The target is the head-to-tail stopper from Micromonosporaceae.

Target sequence: MSVDTLLARGRATAEALMVDECVIRRDGGTTYDPETGYPTPVTTEVYAGKCRIQQQTASAADRNVGEAAVLLLHLEVQVPMSVVGVQADDVVEVTASRHDPDLLGRRFRVRDLFHKTHATSRRIGCQEVTS

Starting minibinder: HSPKERVKEQVKGTTDIMDQADILLEFALESKEALDEAIEAFREAAEEGVISEENFKILYGMYKSLSEAL

Every structure and every effect on binding described here is a computer prediction, not a measurement.

Q: If we swap in V50I, does the binder hold onto the target any differently?

A: Not really; predicted binding is about the same. Binder position 50 sits in a loop, where neither valine nor isoleucine makes steady contact with the target. The starting design remains the reference, the best design so far, on which each mutant is built.

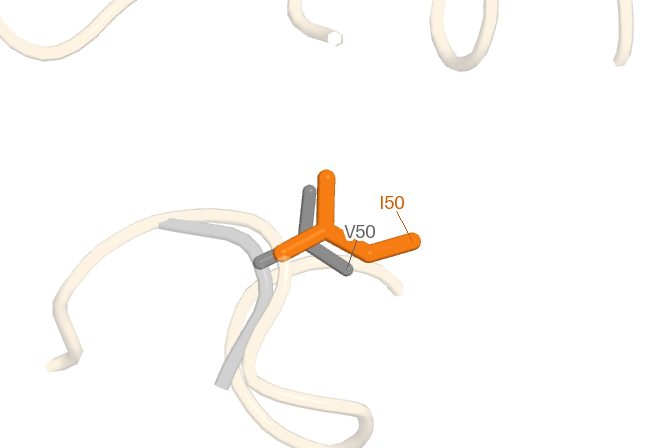
V50I, with the old side chain gray and the new one orange; target residues, blue in close-ups, are too distant to appear here. Each close-up shows one of several predicted models, with close polar atoms joined by dashes; the text counts only contacts that most of the models share.

Q: If D22S, E26D and M62R were made, would binding suffer?

A: Yes, it is predicted to suffer. In the reference, binder D22 on helix 2 forms salt bridges with target K116 and R123 and hydrogen-bonds to T120. Binder E26 hydrogen-bonds to target H118, while binder M62, on helix 4, rests against target T13 and L17. The mutant cannot be placed reliably, and no one swap can be blamed.

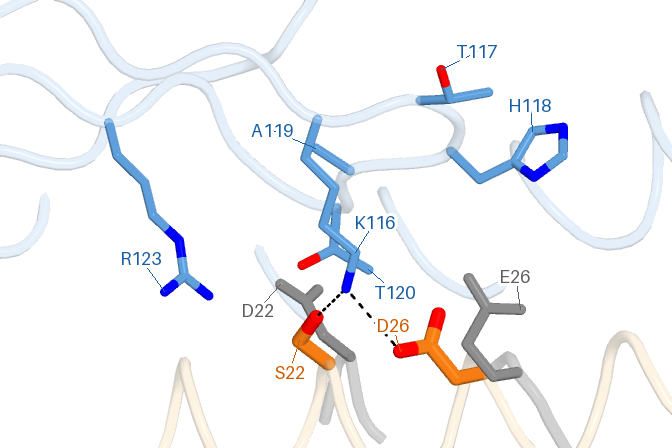
D22S and E26D with target K116, H118, T120 and R123.

Q: Should I expect M18W, D22V and L70I to leave binding intact, or change it?

A: Expect a large change for the worse. Binder M18, on helix 2, nestles among target A14, L17, M18, R52 and Q78, while binder L70 meets target M1 and L6. Tryptophan may be too bulky, and valine cannot form D22's salt bridges, but the mutant's position is too uncertain to confirm either explanation.

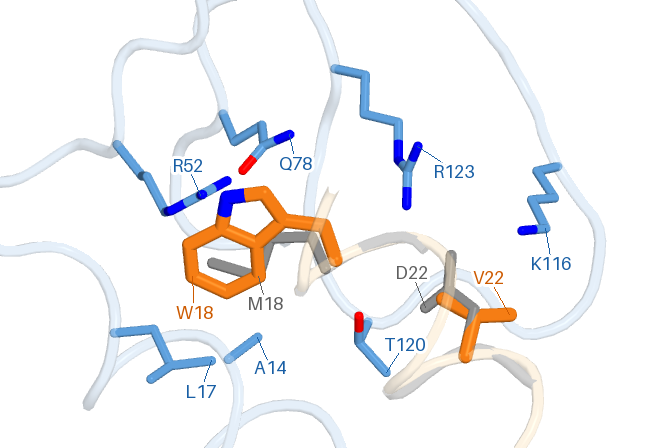
M18W and D22V, laid onto the reference's pose, with target A14, L17, R52, K116 and R123.

Q: Briefly: K8I, M18F and S65D, and binding?

A: They impair it, in the prediction, and leave no dependable pose. Binder K8 has no steady target contact, and S65 only grazes target R9. That makes the rigid ring replacing flexible M18 the natural suspect, though this mutant does not isolate it.

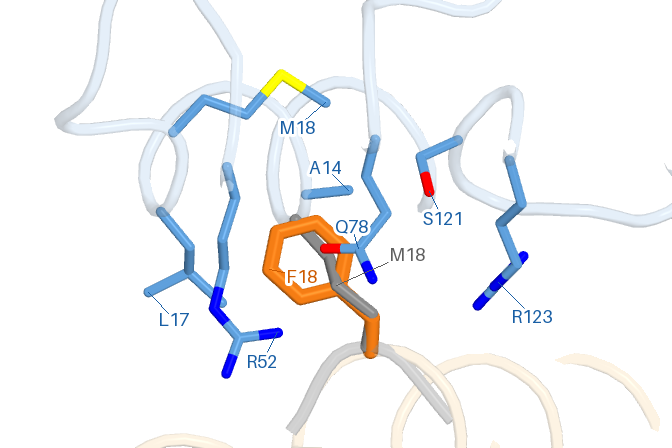
M18F with target A14, L17, M18, R52 and Q78.

Q: Weaker or stronger: the binder with M18H?

A: Much weaker, as modelled, and here one swap is responsible. The new contacts are uncertain, but methionine can bend to fit between target A14, L17 and R52, and a stiff, more polar histidine ring probably cannot.

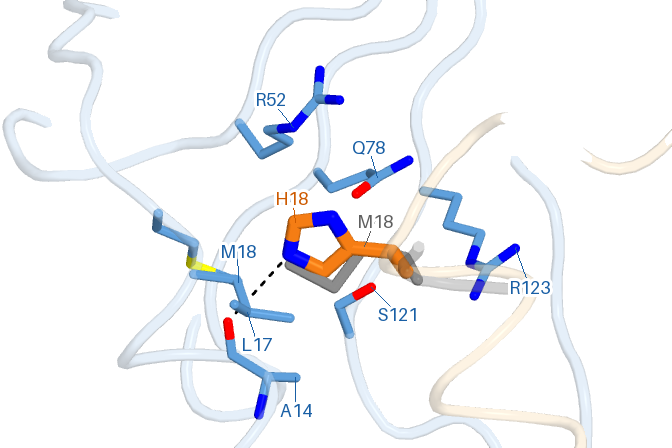
M18H with target A14, L17, M18, R52 and Q78.

Q: Should the mutant with M18D, A28Y and M62N be considered a downgrade from the reference?

A: Yes, a large predicted downgrade, with no clear placement on the target. Both binder methionines lie against target L17, so short polar replacements probably give up hydrophobic packing. Tyrosine also adds bulk where binder A28 just brushes target L6.

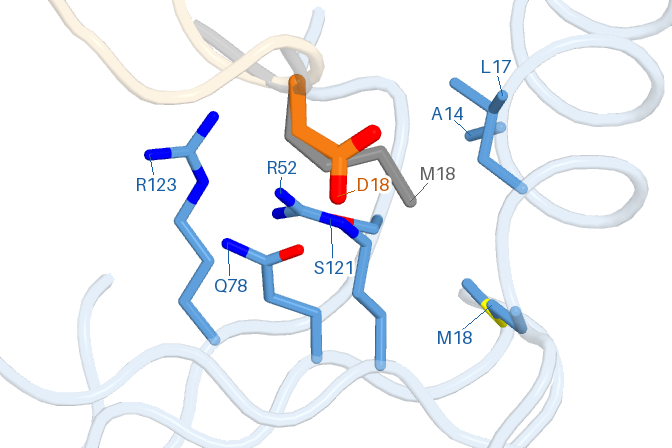
M18D, laid onto the reference's pose, with target A14, L17, R52 and Q78.

Q: If we swap in D22L, does the binder hold on any differently?

A: Yes, it is predicted to lose much of its hold. Leucine offers neither a charge for target K116 and R123 nor side-chain hydrogen bonds for T120. The mutant's pose is unreliable, but losing that polar network is a likely cause.

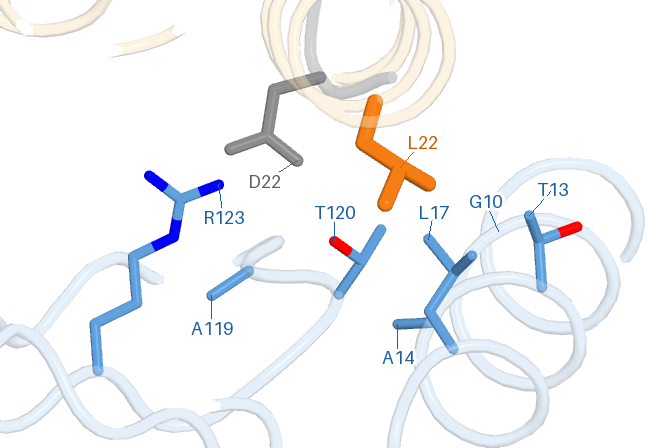
D22L with target A119, T120 and R123.

Q: If D19Q were made, would binding suffer?

A: Yes, predicted binding suffers badly. Binder D19, on helix 2, forms a salt bridge with target R123 that neutral glutamine cannot make. Without a trustworthy pose, we cannot tell whether charge or shape is the problem.

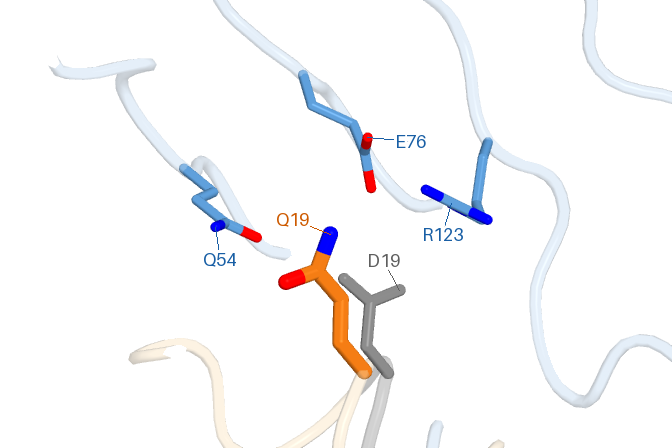
D19Q with target Q54, E76 and R123.

Q: Should I expect I17V, L25V and L70M to leave binding intact, or change it?

A: Expect a large change for the better. This mutant becomes the reference. Oddly, each swapped residue touches less: V17 only skims target L17 and R52, V25 keeps target T120 but loses G10, and M70 keeps target L6 but loses M1.

Elsewhere, binder I58 gains target L17, binder M62 trades L17 for G10, and binder S65 gains a backbone hydrogen bond with target R9, while binder D22 loses some packing. Helix 4 may be settling more favorably, but this mutant cannot show which swap is responsible.

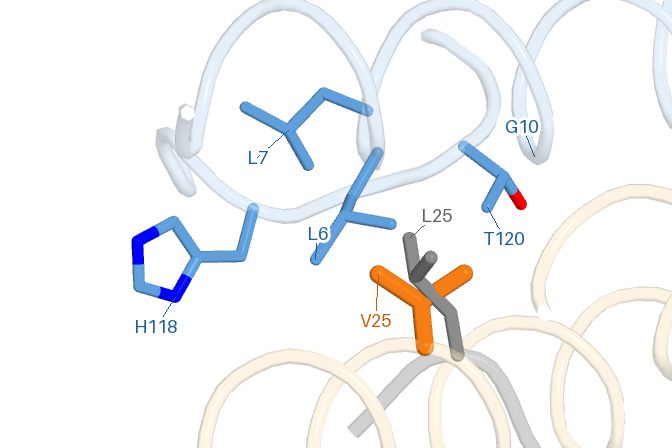
L25V with target L6, L7, G10, H118 and T120.

Q: Briefly: V17E, E26K and A69R, and binding?

A: They sharply impair predicted binding. Binder E17 sets a charge against hydrophobic target L17, K26 loses the hydrogen bond to target H118, and R69 brings a positive charge close to target R9. Binder D16 also loses its hydrogen bond to target Q78. Any of these could contribute.

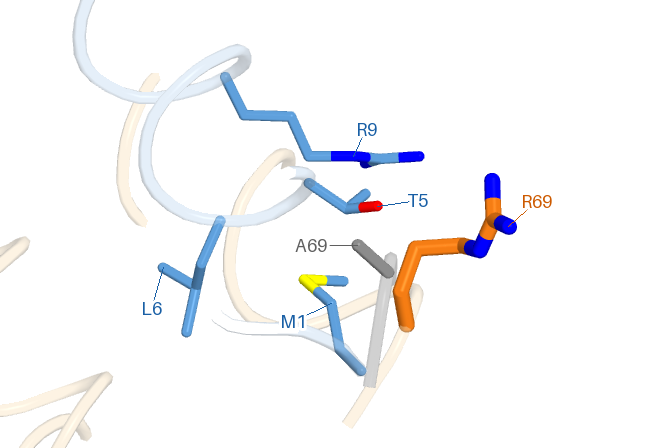
A69R with target M1, T5, L6 and R9.

Q: Weaker or stronger: the binder with D19W, A28M and E68Q?

A: Much weaker, by prediction. Binder W19 lies against target E76 and R123 and hydrogen-bonds to E76, but the salt bridge is gone. Binder M28 reaches target L6, while Q68 loses a faint contact with target R9 and binder S65 loses its hydrogen bonding to that arginine. The added packing apparently does not cover the losses.

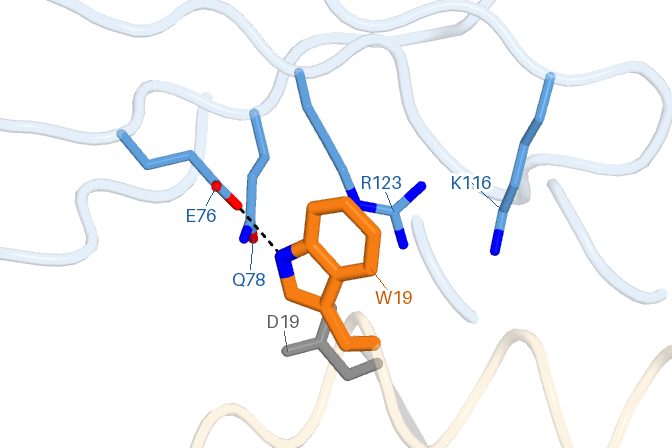
D19W with target E76, Q78, K116 and R123.

Q: Should D16T be considered a downgrade from the reference?

A: Yes, a steep predicted downgrade. Binder D16, in the loop before helix 2, forms a salt bridge with target R52 and a hydrogen bond with Q78. Threonine keeps only the packing against target Q54, and binder M18 loses its backbone hydrogen bond with target R123. Aspartate seems worth having even near the target's negative E76.

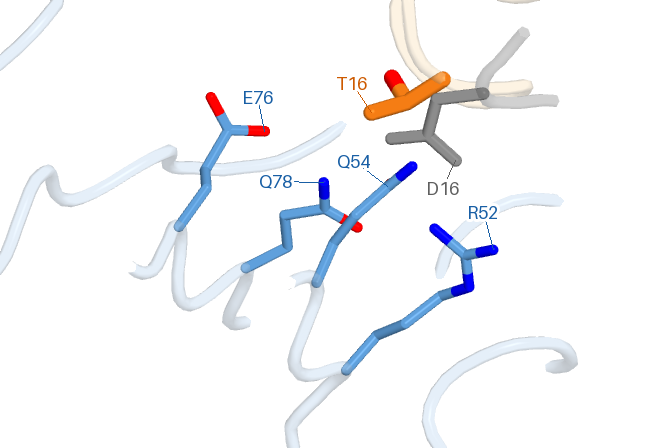
D16T with target R52, Q54, E76 and Q78.

Q: If we swap in P3V, E26N and M70L, does the binder hold on any differently?

A: Not really; the prediction is much as before, and the reference stays. Binder position 3 has no steady target contact, and L70 meets target L6 as methionine does. Binder N26 hardly reaches target H118, suggesting that E26's hydrogen bond is dispensable here.

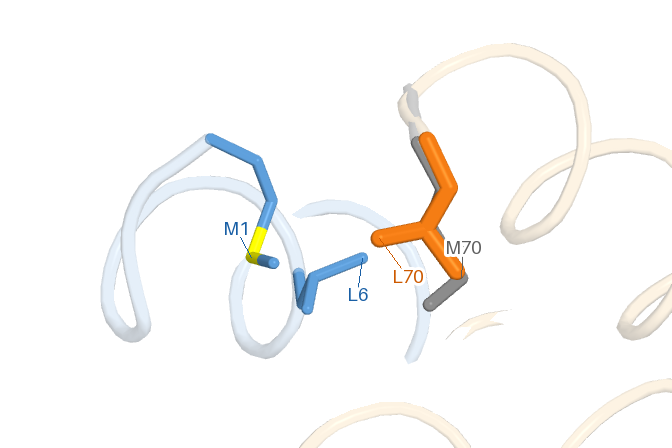
M70L with target M1 and L6.

Q: If M62H were made, would binding suffer?

A: Yes, it is expected to suffer. Histidine gains a hydrogen bond to target T13 but loses contact with G10. Farther along helix 4, binder S65 loses its backbone hydrogen bond with target R9, and A69 stops packing against it. The ring may disturb how this helix sits.

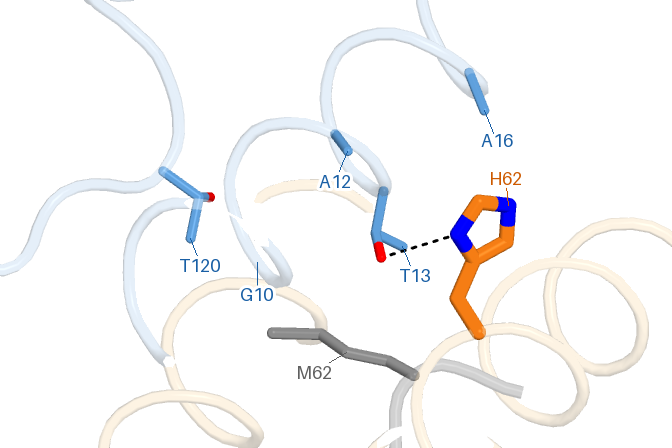
M62H with target G10, A12, T13 and A16.

Q: Should I expect D19H to leave binding intact, or change it?

A: Expect it to stay about intact; the reference keeps D19. Histidine replaces the salt bridge with hydrogen bonds to target E76 and R123, leans on R123, and removes a negative charge beside E76. So charge does not appear essential here. Since glutamine fares badly in the starting design, precise geometry may matter.

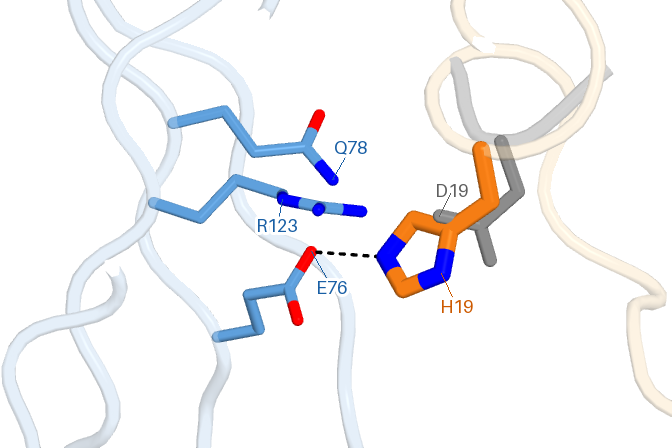
D19H with target E76, Q78 and R123.

Q: Briefly: D16S, M18F and D22A, and binding?

A: They severely impair modelled binding, and no convincing pose emerges. The mutant removes acids that pair with target R52 and R123 and puts a ring at binder position 18. Each position is already sensitive to other swaps made alone.

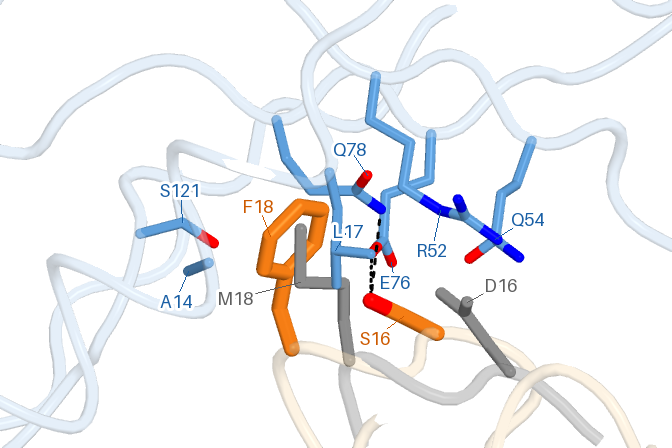
M18F and D16S with target A14, L17, R52, Q54 and Q78.

Q: Weaker or stronger: the binder with V25L?

A: Stronger, in the prediction, and this becomes the reference. Restoring the original leucine keeps contact with target T120 and adds L6 and L7, although binder M62 loses target G10. The longer side chain probably fills a hydrophobic patch beyond valine's reach.

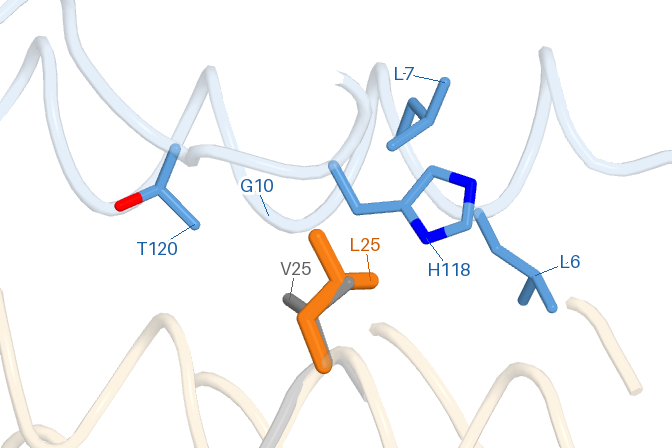
V25L with target L6, L7, G10, H118 and T120.

Q: Should V17I be considered a downgrade from the reference?

A: No, it is predicted to be a lateral move, so V17 stays. Isoleucine sits more fully against target L17, with no evident benefit.

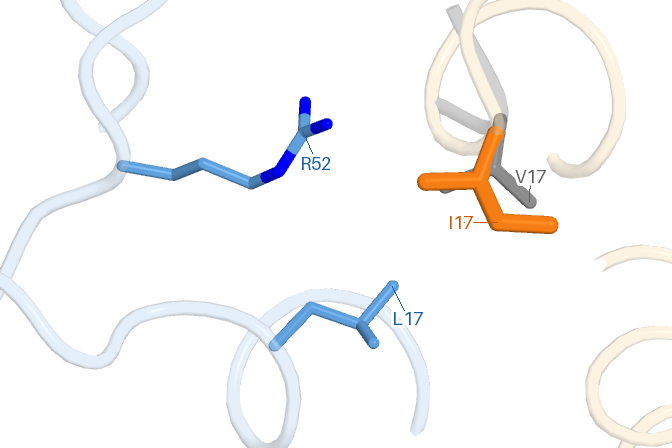
V17I with target L17 and R52.

Q: If we swap in A21I, does the binder hold on any differently?

A: Not really; computed binding is about the same, and the swap is not kept. Binder A21 only grazes target T120, whereas isoleucine presses against T13 and T120. Binder L25 loses its own contact with T120, which may offset the gain.

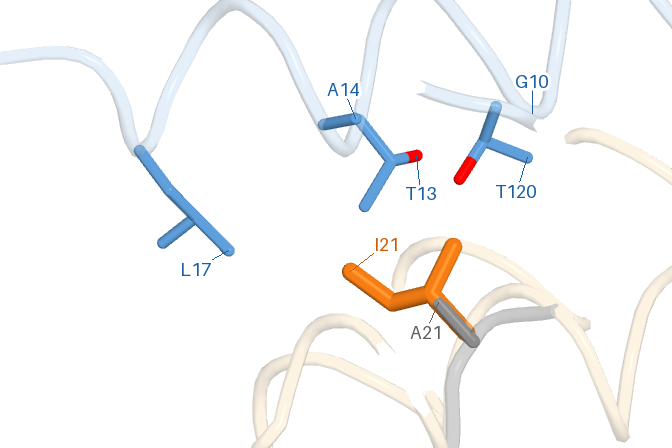
A21I with target G10, T13, A14, L17 and T120.

The best design overall is: HSPKERVKEQVKGTTDVMDQADILLEFALESKEALDEAIEAFREAAEEGVISEENFKILYGMYKSLSEAM

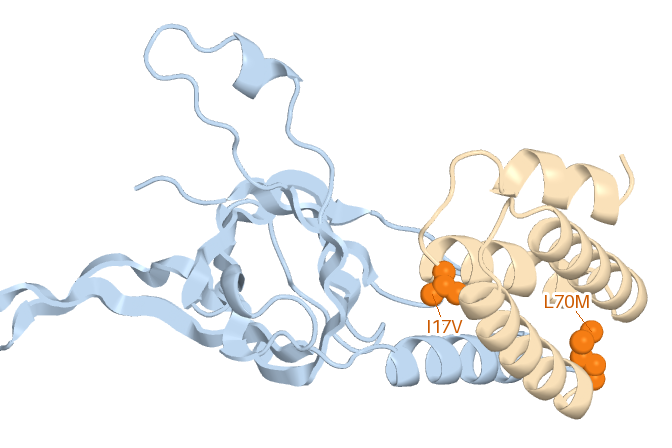
The final complex, with the target pale blue, the binder pale orange and the side chains of I17V and L70M as orange spheres.

This design differs from the start only by I17V and L70M, yet its predicted binding is far better. Undoing I17V changes little, which points to M70. However, undoing L70M alongside other swaps also changes little, and the contacts do not settle the source of the gain.

What does this target want? The predictions favor aspartate at binder position 16, facing target R52 and Q78, and at 22, facing target K116, T120 and R123. Between them, they favor a flexible methionine at 18 and either aspartate or histidine at 19.

They also favor hydrophobic cover for the target's helix: leucine at binder position 25 against target L6 and L7, methionine at 62 against target T13, and methionine or perhaps leucine at 70 against target L6. Binder L29, I58 and L66 add to that surface but are untested, while positions 17 and 21 tolerate modest hydrophobic changes.

The predictions argue against rings or charge at binder position 18, removing the acids at 16 or 22, glutamine at 19, and polar replacements at 62. Less certainly, they also discourage a positive charge beside target R9.